Client: The site includes a tryptophan, its broad ring set on a helix of the anti-sigma B factor antagonist from Pseudidiomarina aestuarii. Here is that target: MAATATWSPQEDATVIALSGPLDRNSVPALWQERAKWLAGEGDLTLHLADVEKVDSAGVALLIQAQKILKQQRRTLKLQQANRQLRAIVEVSGVADLLNFND

Here is the starting nanobody, numbered sequentially along its chain: EVQLVESGGGLVQPGGSLRLSCAASGRTSSIGAMGWFRQAPGQEREFVALIFWDFGATDYSDSAKGRFTISRDNAKNTVYLQMNSLKPEDTGVYFCAAGDGGQLLWDYWGQGTQVTVSS

The two are predicted to dock like this:
């Protein structure tokens, strides 16, 4: 299991792929780089197919990223979220704060 | 272990205001998020508002936006929900929740405080 999360731009400039864990160990470093992976104008898609282990820290990162974009009149879209991420969001009662768009 | 105690509920007329408080005690240094949920009779508990500690971000349900404000007093480990322009549909038991970075966002829940909006 990878210890760090990474982000990479895709050929579609509106898409950023996230890879690795989204948990309490990986989120702080990824969040410190948020100005880079949230950069740009218009809506942003986070492609999550390669995201591994998720816990509540990962959910918190996504909610806060969505809030930042919403303040800029932009929408955060989440693609290919794994079952663990969807379950944590649903059980925590915050599904309406996120846009699962597959 | 964290204990949460809500207060400030009561009976209020439509258009009125209430301020709910949630005091956290116990091992509070690990709290990373707090939030408010509500439950009307016969309905599922629903999200109202949240606040994150590390980044200070707040967010609200669609029904709460523009009318409710969540805030915190870090010195006392207390979170508030200022509720303005109250409507009968806001009636319910309001629960405080807190998370300490576990698997789920909310690890601890209070017992609730009743809010009744009626003329």
């Amino acid at each position: 299991m990878a210890a760090t999360a990474t982000w990479s731009p895709q050929e579609d400039a509106t898409v950023i792929a996230l890879s690795g864990p989204l948990d309490r160990n990986s989120v702080p470093a990824l969040w410190q780089e948020r100005a880079k992976w949230l950069a740009g104008e218009g809506d942003l898609t986070l492609h999550l197919a390669d995201v591994e282990k998720v816990d509540s820290a990962g959910v918190a990162l996504l909610i806060q990223a969505q809030k930042i974009l919403k303040q800029q009149r932009r929408t955060l879209k989440l693609q290919q979220a794994n079952r663990q991420l969807r379950a944590i969001v649903e059980v925590s009662g915050v599904a309406d704060l996120l846009n699962f768009n597959d | 272990e964290v204990q949460l105690v809500e207060s400030g509920g009561g009976l209020v007329q439509p258009g009125g205001s209430l301020r709910l408080s949630c005091a956290a005690s116990g091992r509070t240094s690990s709290i990373g998020a707090m939030g408010w949920f509500r439950q009307a009779p016969g309905q599922e508990r629903e999200f109202v508002a949240l606040i994150f500690w590390d980044f200070g971000a707040t967010d609200y349900s669609d029904s709460a936006k523009g009318r409710f404000t969540i805030s915190r007093d870090n010195a006392k480990n207390t979170v508030y929900l200022q509720m303005n322009s109250l409507k009968p549909e806001d009636t319910g038991v309001y629960f405080c929740a807190a998370g300490d970075g576990g698997q789920l966002l909310w690890d601890y829940w209070g017992q609730g405080t009743q809010v009744t909006v009626s003329s």

Consultant: The structures and effects on binding are a model's predictions, presumably reasonable but unmeasured. Every mutation is in the binder, and each step is compared with the baseline, the best design so far.

Client: The first step is Phe55→Gly, in CDR2, where the ring rests against that tryptophan, target Trp31. Does the variant hold on more tightly?

Consultant: Seemingly not; its predicted grip loosens greatly, and no reliable pose emerges. Glycine has no side chain to cover Trp31, which probably explains the loss.

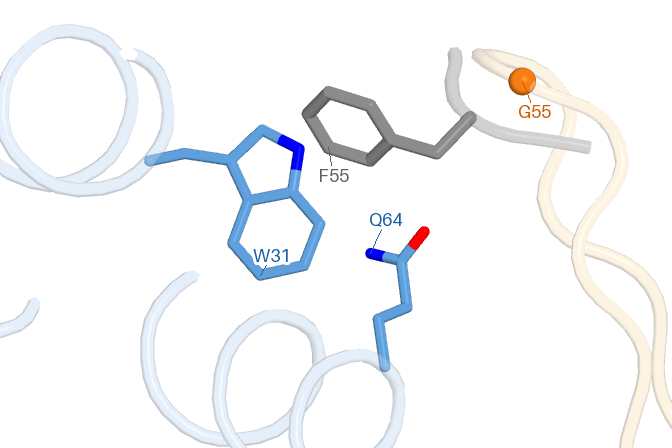
Phe55→Gly near target Trp31 and Gln64, with the old side chain gray, the new residue orange and target residues blue. Here and below, any dashes link polar atoms that lie close in one sampled model; a bond that most other predictions lack is treated as absent in the text.

Client: Next, Phe55→Ser, Asp59→Leu and Leu104→Asn. Besides Phe55's contact with Trp31, Asp59 touches target Leu97, and Leu104 in CDR3 touches target Ile88 and Val91. Tighter or looser binding?

Consultant: Far looser, the model suggests, with no trustworthy placement. Serine may leave Trp31 uncovered as glycine would, but the three effects cannot be separated.

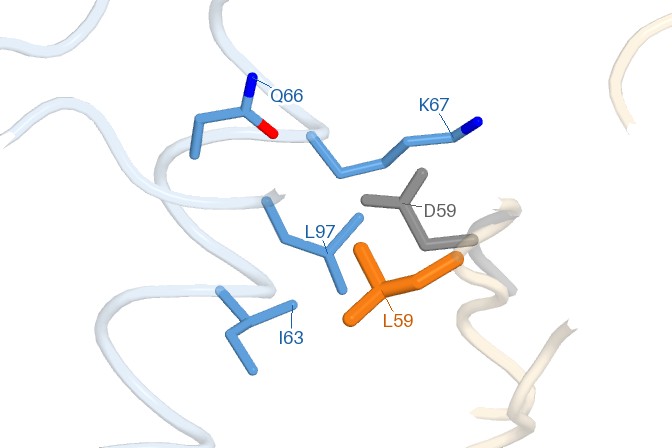
Asp59→Leu near target Ile63, Gln66, Lys67 and Leu97.

Client: Now Ala57→Leu, Asp59→Pro and Leu105→Tyr. Binder Ala57 grazes target Gln64, Asp59 meets Leu97, and Leu105 lies against target Ser56 and Val94. Do these make a weaker binder?

Consultant: Yes, much weaker in prediction, and its position is uncertain. Proline could distort CDR2, or either larger side chain could crowd the interface.

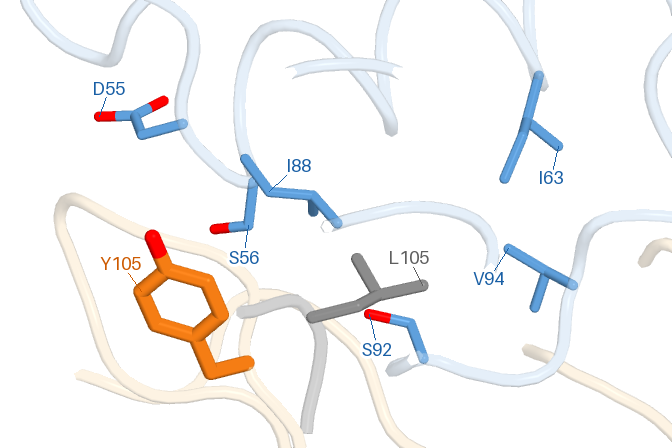
Leu105→Tyr near target Ser56, Ile88, Ser92 and Val94.

Client: Leu50 touches target Leu97, while the backbones of Thr58 and Gly101 hydrogen-bond to target Lys67 and Arg24, respectively. Verdict on Leu50→His, Thr58→Ser and Gly101→Ala?

Consultant: Strongly detrimental, as computed; no convincing complex forms. Polar histidine may suit the greasy Leu97 poorly, though it is not tested alone.

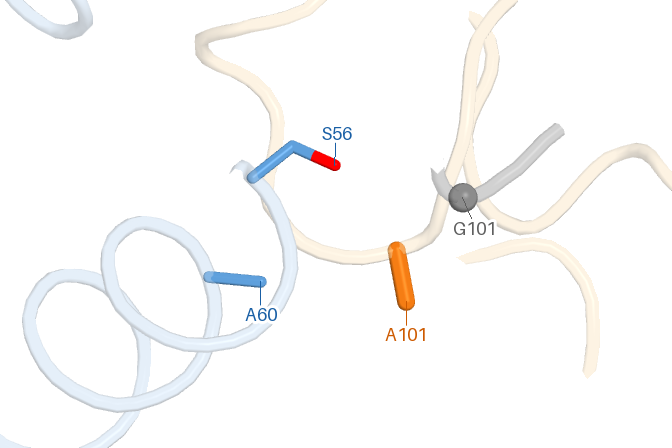
Gly101→Ala near target Ser56 and Ala60.

Client: Take Leu50→Pro, Phe52→Trp and Trp106→Asp. Leu50 meets target Leu97, Phe52 covers target Ala60, Ile63 and Gln64, and Trp106 leans on target Ser92 and hydrogen-bonds to its backbone. Would these hurt sticking?

Consultant: Yes, they are predicted to hurt badly, leaving the pose unresolved. Three packing residues change together, so any could be responsible.

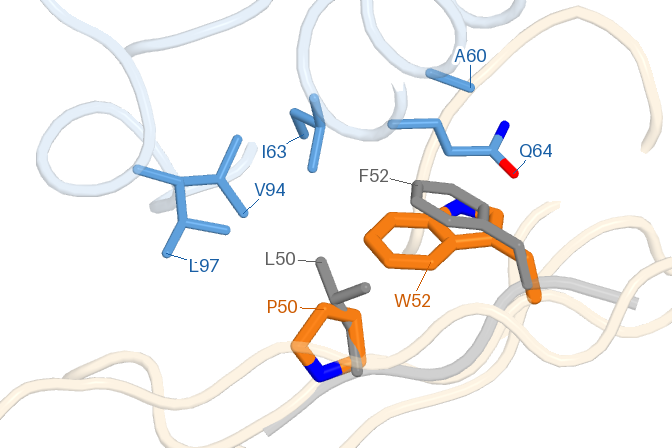
Phe52→Trp and Leu50→Pro near target Ala60, Ile63, Gln64, Val94 and Leu97.

Client: Leu105→Glu alone replaces the side chain against target Ser56 and Val94. Does this variant hold on more tightly?

Consultant: Seemingly not; the modelled grip is far looser, with no dependable pose. Burying a charge beside valine probably costs water contacts that nothing there replaces.

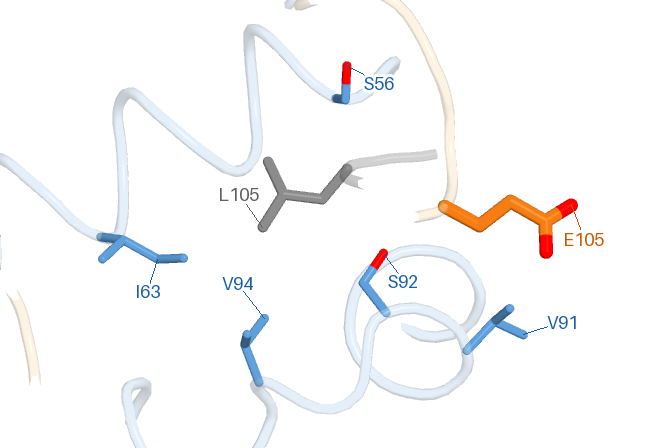
Leu105→Glu near target Ser56, Ile63, Val91, Ser92 and Val94.

Client: Ala57→Gln, Leu105→Trp and Trp106→Asn alter the light touch on target Gln64 and the CDR3 contacts with Ser56, Ser92 and Val94. Tighter or looser?

Consultant: Much looser is the prediction, and the binder finds no clear seat. Tryptophan may be too bulky at 105, but its companions cloud that inference.

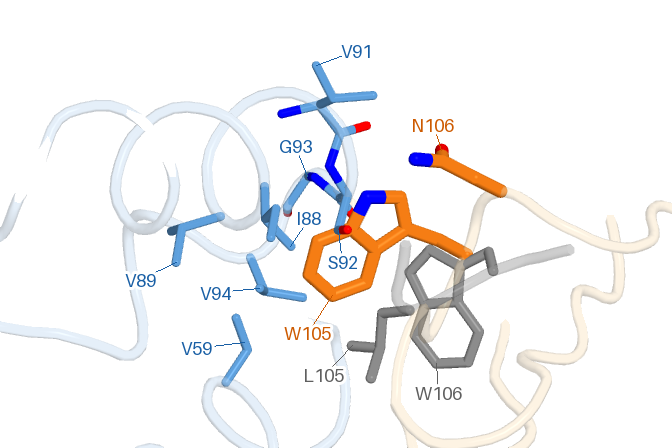
Leu105→Trp and Trp106→Asn near target Ile88, Val91, Ser92 and Val94.

Client: Leu104 rests on target Ile88 and Val91, its backbone hydrogen-bonded to Ser56. Does Leu104→Ser weaken the binder?

Consultant: No, it is predicted to be stronger, and becomes the baseline. Ser104 keeps the backbone bond and adds a hydrogen bond to target Ser92. Binder Gln103 trades contacts with target Val54 and Asp55 for a hydrogen bond to Gln84, and Gly101 loses Arg24. A small hydroxyl side chain may let CDR3 settle better, outweighing the lost packing.

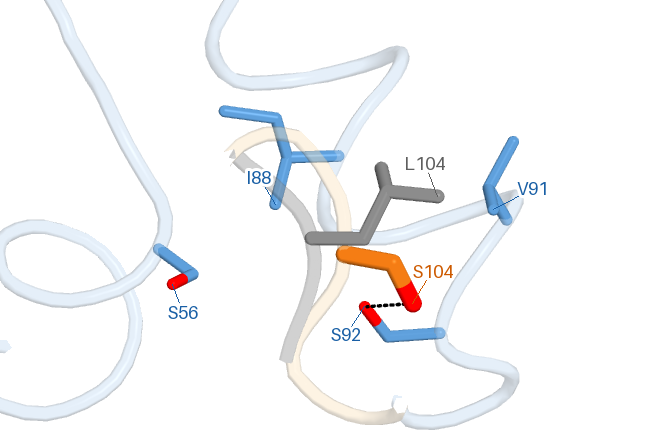
Leu104→Ser near target Ser56, Ile88, Val91 and Ser92.

Client: With Ser104 in place, what is the verdict on Phe52→Met, replacing the ring over target Ala60, Ile63 and Gln64?

Consultant: Severely detrimental in the model, which cannot place the binder reliably. Methionine is hydrophobic too, but probably lacks the flat, rigid shape this helix surface needs.

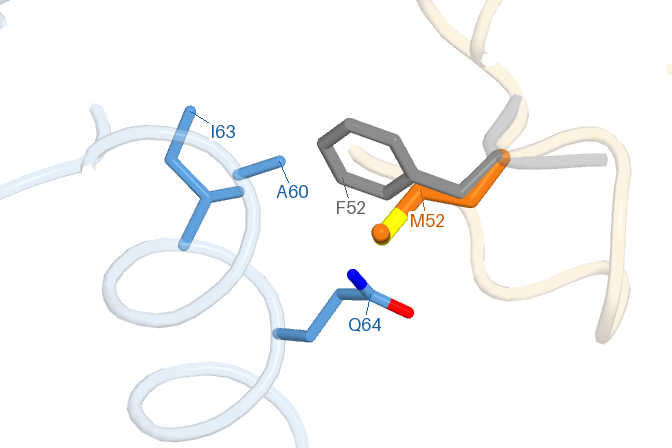
Phe52→Met near target Ala60, Ile63 and Gln64.

Client: Consider Phe55→Leu, Ala57→Val and Thr58→Asp. The old residues respectively touch target Trp31, brush Gln64 and bond through the backbone to Lys67. Would these hurt sticking?

Consultant: No, they should help, by the prediction, and all three join Ser104 in the baseline. Leu55 contacts target Val27, Trp31 and Leu61; Val57 contacts Ala60, Ile63 and Gln64; and Asp58 keeps the backbone bond while forming a salt bridge with Lys67. Binder Leu50 also gains target Val94, Phe52 trades Gln64 for Ser56 and Val59, and Gly102 loses its bonds to Ser56. Broader hydrophobic packing and charge pairing plausibly help, but no single mutation can take the credit.

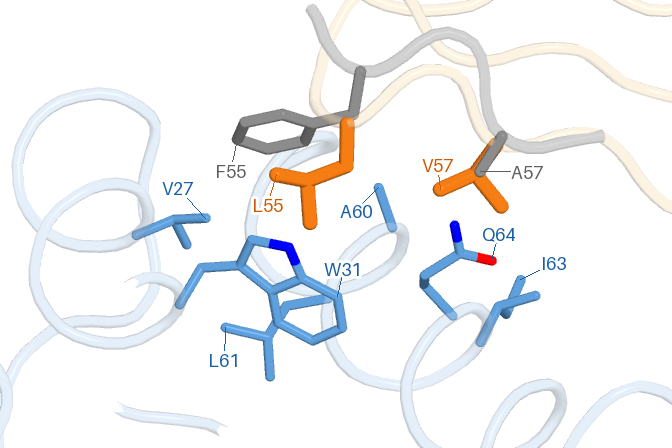
Phe55→Leu and Ala57→Val near target Val27, Trp31, Ala60, Leu61, Ile63 and Gln64.

Client: Phe52 now covers target Ser56, Val59, Ala60 and Ile63. Does the Phe52→Trp variant hold on more tightly?

Consultant: Seemingly not; the computed grip slackens greatly, and no credible pose remains. The double ring is probably too large for the space.

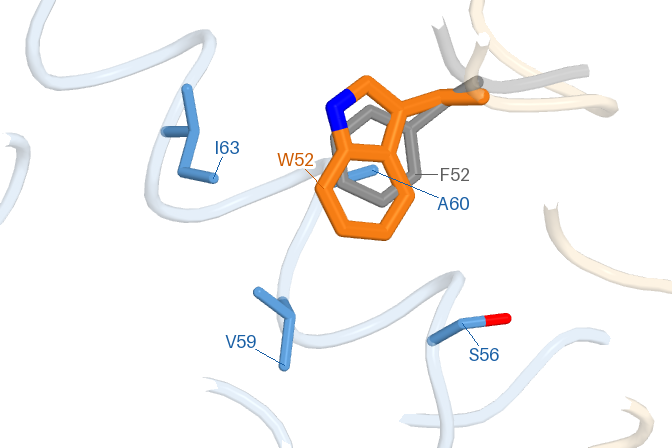
Phe52→Trp near target Ser56, Val59, Ala60 and Ile63.

Client: Leu50 touches target Val94 and Leu97, Asp59 touches Ile63 and Leu97, and Asp100 shares a backbone hydrogen bond with Ser56. Tighter or looser after Leu50→Asp, Asp59→Leu and Asp100→Tyr?

Consultant: Predicted to be far looser, with no settled arrangement. A charge at 50, facing two hydrophobic side chains, is one suspect among the three.

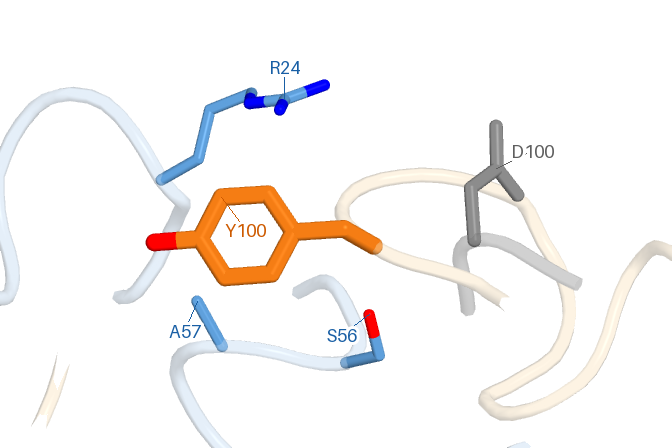
Asp100→Tyr near target Arg24, Ser56 and Ala57.

Client: Trp106→Asn by itself replaces the ring that leans on target Ser92 and hydrogen-bonds to its backbone. Is this a weaker binder?

Consultant: Yes, much weaker as modelled, and its placement is doubtful. Asparagine can donate a hydrogen bond too, but presumably lacks the ring's reach and packing surface.

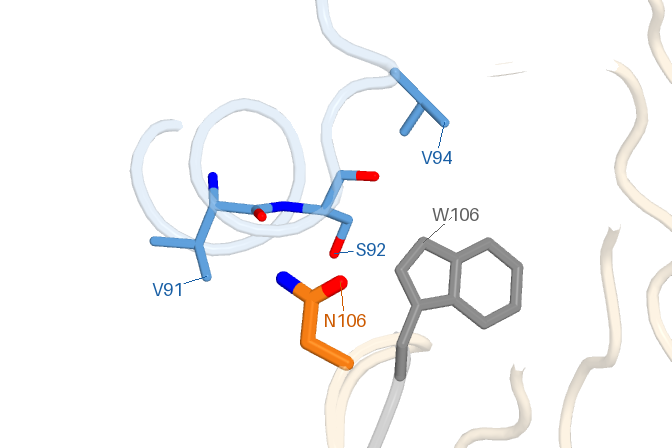
Trp106→Asn near target Val91, Ser92 and Val94.

Client: Val57 sits against target Ala60, Ile63 and Gln64. Verdict on Val57→Phe?

Consultant: Detrimental, according to the prediction. The pose shifts, and Phe57 lies against target Gln64, Lys67 and Ile68. Binder Gly102 regains its bonds to Ser56, but Leu50 loses Val94, and Phe52 gives up Ser56 and Val59 for Gln64. The ring seems too big for valine's niche.

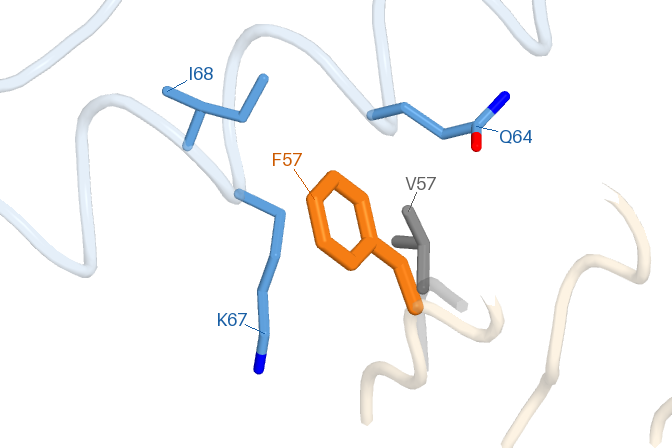
Val57→Phe near target Gln64, Lys67 and Ile68.

Client: Phe52→Tyr adds a hydroxyl to the ring over target Ser56, Val59, Ala60 and Ile63. Would that hurt sticking?

Consultant: Yes, it is predicted to hurt greatly, with no believable pose. The hydroxyl may lack room or a partner. Alongside methionine and tryptophan, this suggests a close fit to phenylalanine.

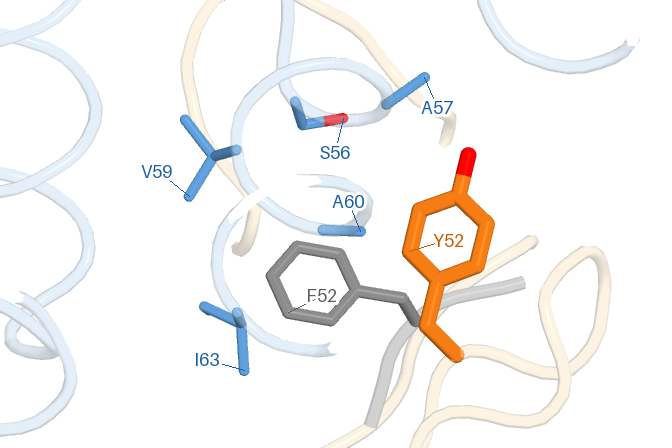
Phe52→Tyr near target Ser56, Ala57, Val59, Ala60 and Ile63.

Client: Leu105 now nestles against target Ser56, Ile88 and Ser92, its backbone bonded to Ser92. Does Leu105→Ile hold on more tightly?

Consultant: Seemingly not; the expected grip is far weaker, and the pose is undetermined. Isoleucine is equally large and greasy but branches nearer the backbone, so shape probably matters as well as hydrophobicity.

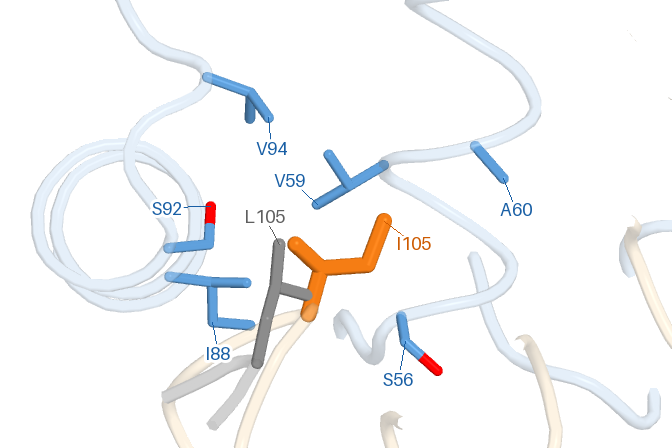
Leu105→Ile near target Ser56, Val59, Ala60, Ile88, Ser92 and Val94.

Client: Gly102's backbone bonds to target Gln84, while Ser104 and Trp106 both bond to Ser92. Tighter or looser after Gly102→Ala, Ser104→Ala and Trp106→Leu?

Consultant: Much looser, computationally, with no firm placement. Both side chains bonding to Ser92 disappear and the loop may stiffen, though each mutation's share is unknown.

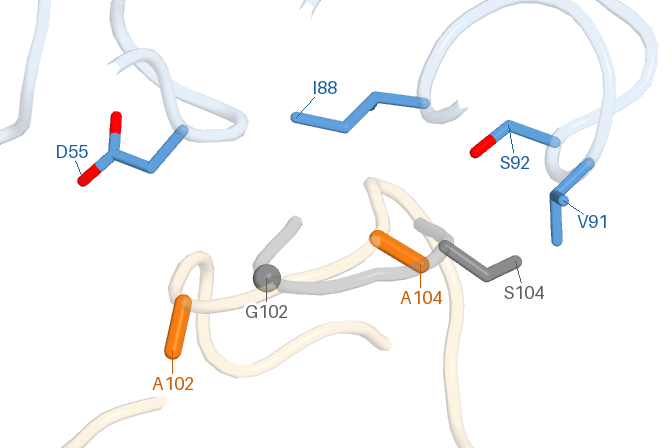
Ser104→Ala and Gly102→Ala near target Asp55, Ile88, Val91 and Ser92.

Client: Asp59 lies against target Ile63 and Leu97. Does Asp59→Glu make the binder weaker?

Consultant: Yes, far weaker in prediction, although Glu59 forms a salt bridge with target Lys70. It keeps Leu97 but loses Ile63, and the pose shifts, taking Leu50 off Val94 and Phe52 off Ser56 and Val59. The longer side chain may buy its charge pair at the expense of packing.

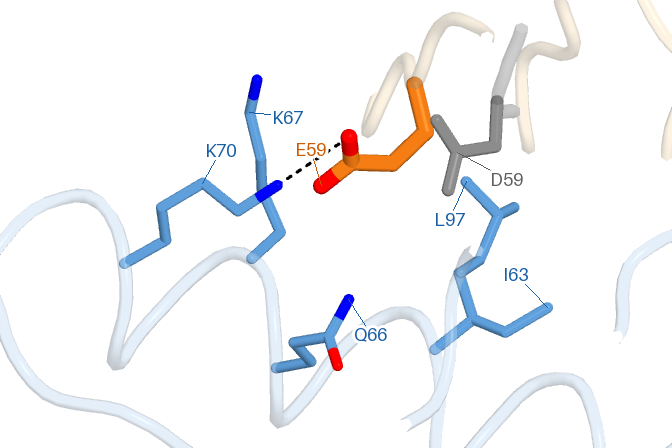
Asp59→Glu near target Ile63, Gln66, Lys67, Lys70 and Leu97.

Client: Ala33, in CDR1, only skims target Ser56. Verdict on Ala33→Thr?

Consultant: About neutral in the model, so the baseline stays. Thr33 makes no lasting contact with the target, suggesting a peripheral position. Leu50 and Phe52 lose the same contacts as with Glu59, however, so those losses alone cannot explain the earlier penalties.

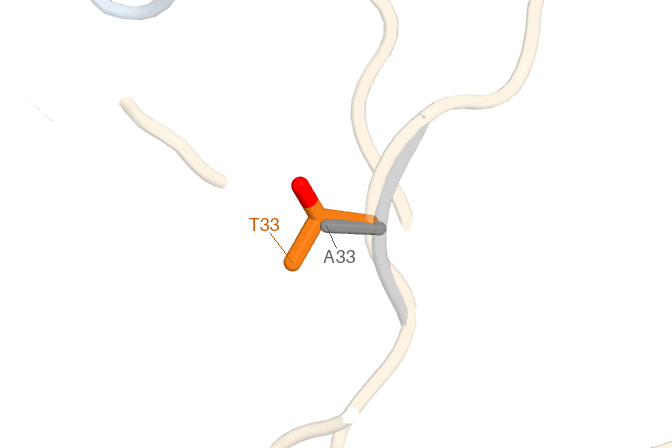
Ala33→Thr, with no target residue close enough to be drawn.

Client: Which design comes out best overall?

Consultant: The one carrying Phe55→Leu, Ala57→Val, Thr58→Asp and Leu104→Ser. It has a confidently modelled interface and is predicted to bind far better than the start: EVQLVESGGGLVQPGGSLRLSCAASGRTSSIGAMGWFRQAPGQEREFVALIFWDLGVDDYSDSAKGRFTISRDNAKNTVYLQMNSLKPEDTGVYFCAAGDGGQSLWDYWGQGTQVTVSS

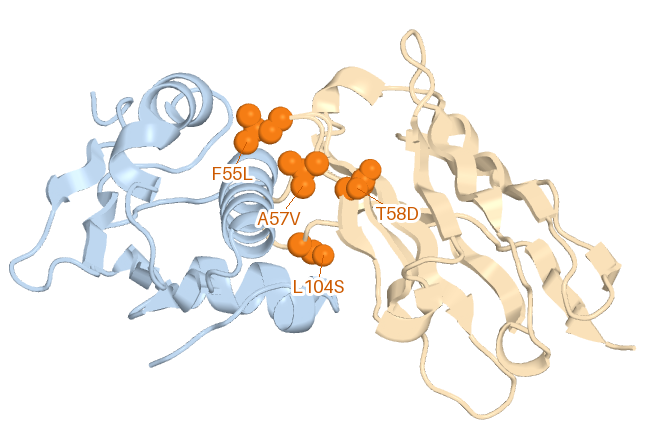
The final complex, with the target pale blue, the binder pale orange and side chains that differ from the start as orange spheres.

Client: So what does this target want from a binder?

Consultant: The predictions favor closely fitted hydrophobic side chains on its helices. That means phenylalanine at binder position 52 over target Val59, Ala60 and Ile63, leucine at 105 against Ile88, and a sizeable hydrophobic residue at 55 on Trp31. Binder Phe47 and Leu50 cover target Val94 and Leu97, though neither is changed alone.

Around that core, they favor serine at 104 and tryptophan at 106, both bonding to target Ser92, and short aspartate at 59. In the best model, binder Asp54 and Asp58 pair with target Arg24 and Lys67. Leu55, Val57 and Asp58 are supported as a group.

They disfavor stripping the side chain from 55, shrinking 106 to asparagine, putting a bulky ring at 57, placing a charge at 105 or lengthening 59 to reach target Lys70. At 52 and 105, even close chemical relatives are predicted to weaken binding sharply.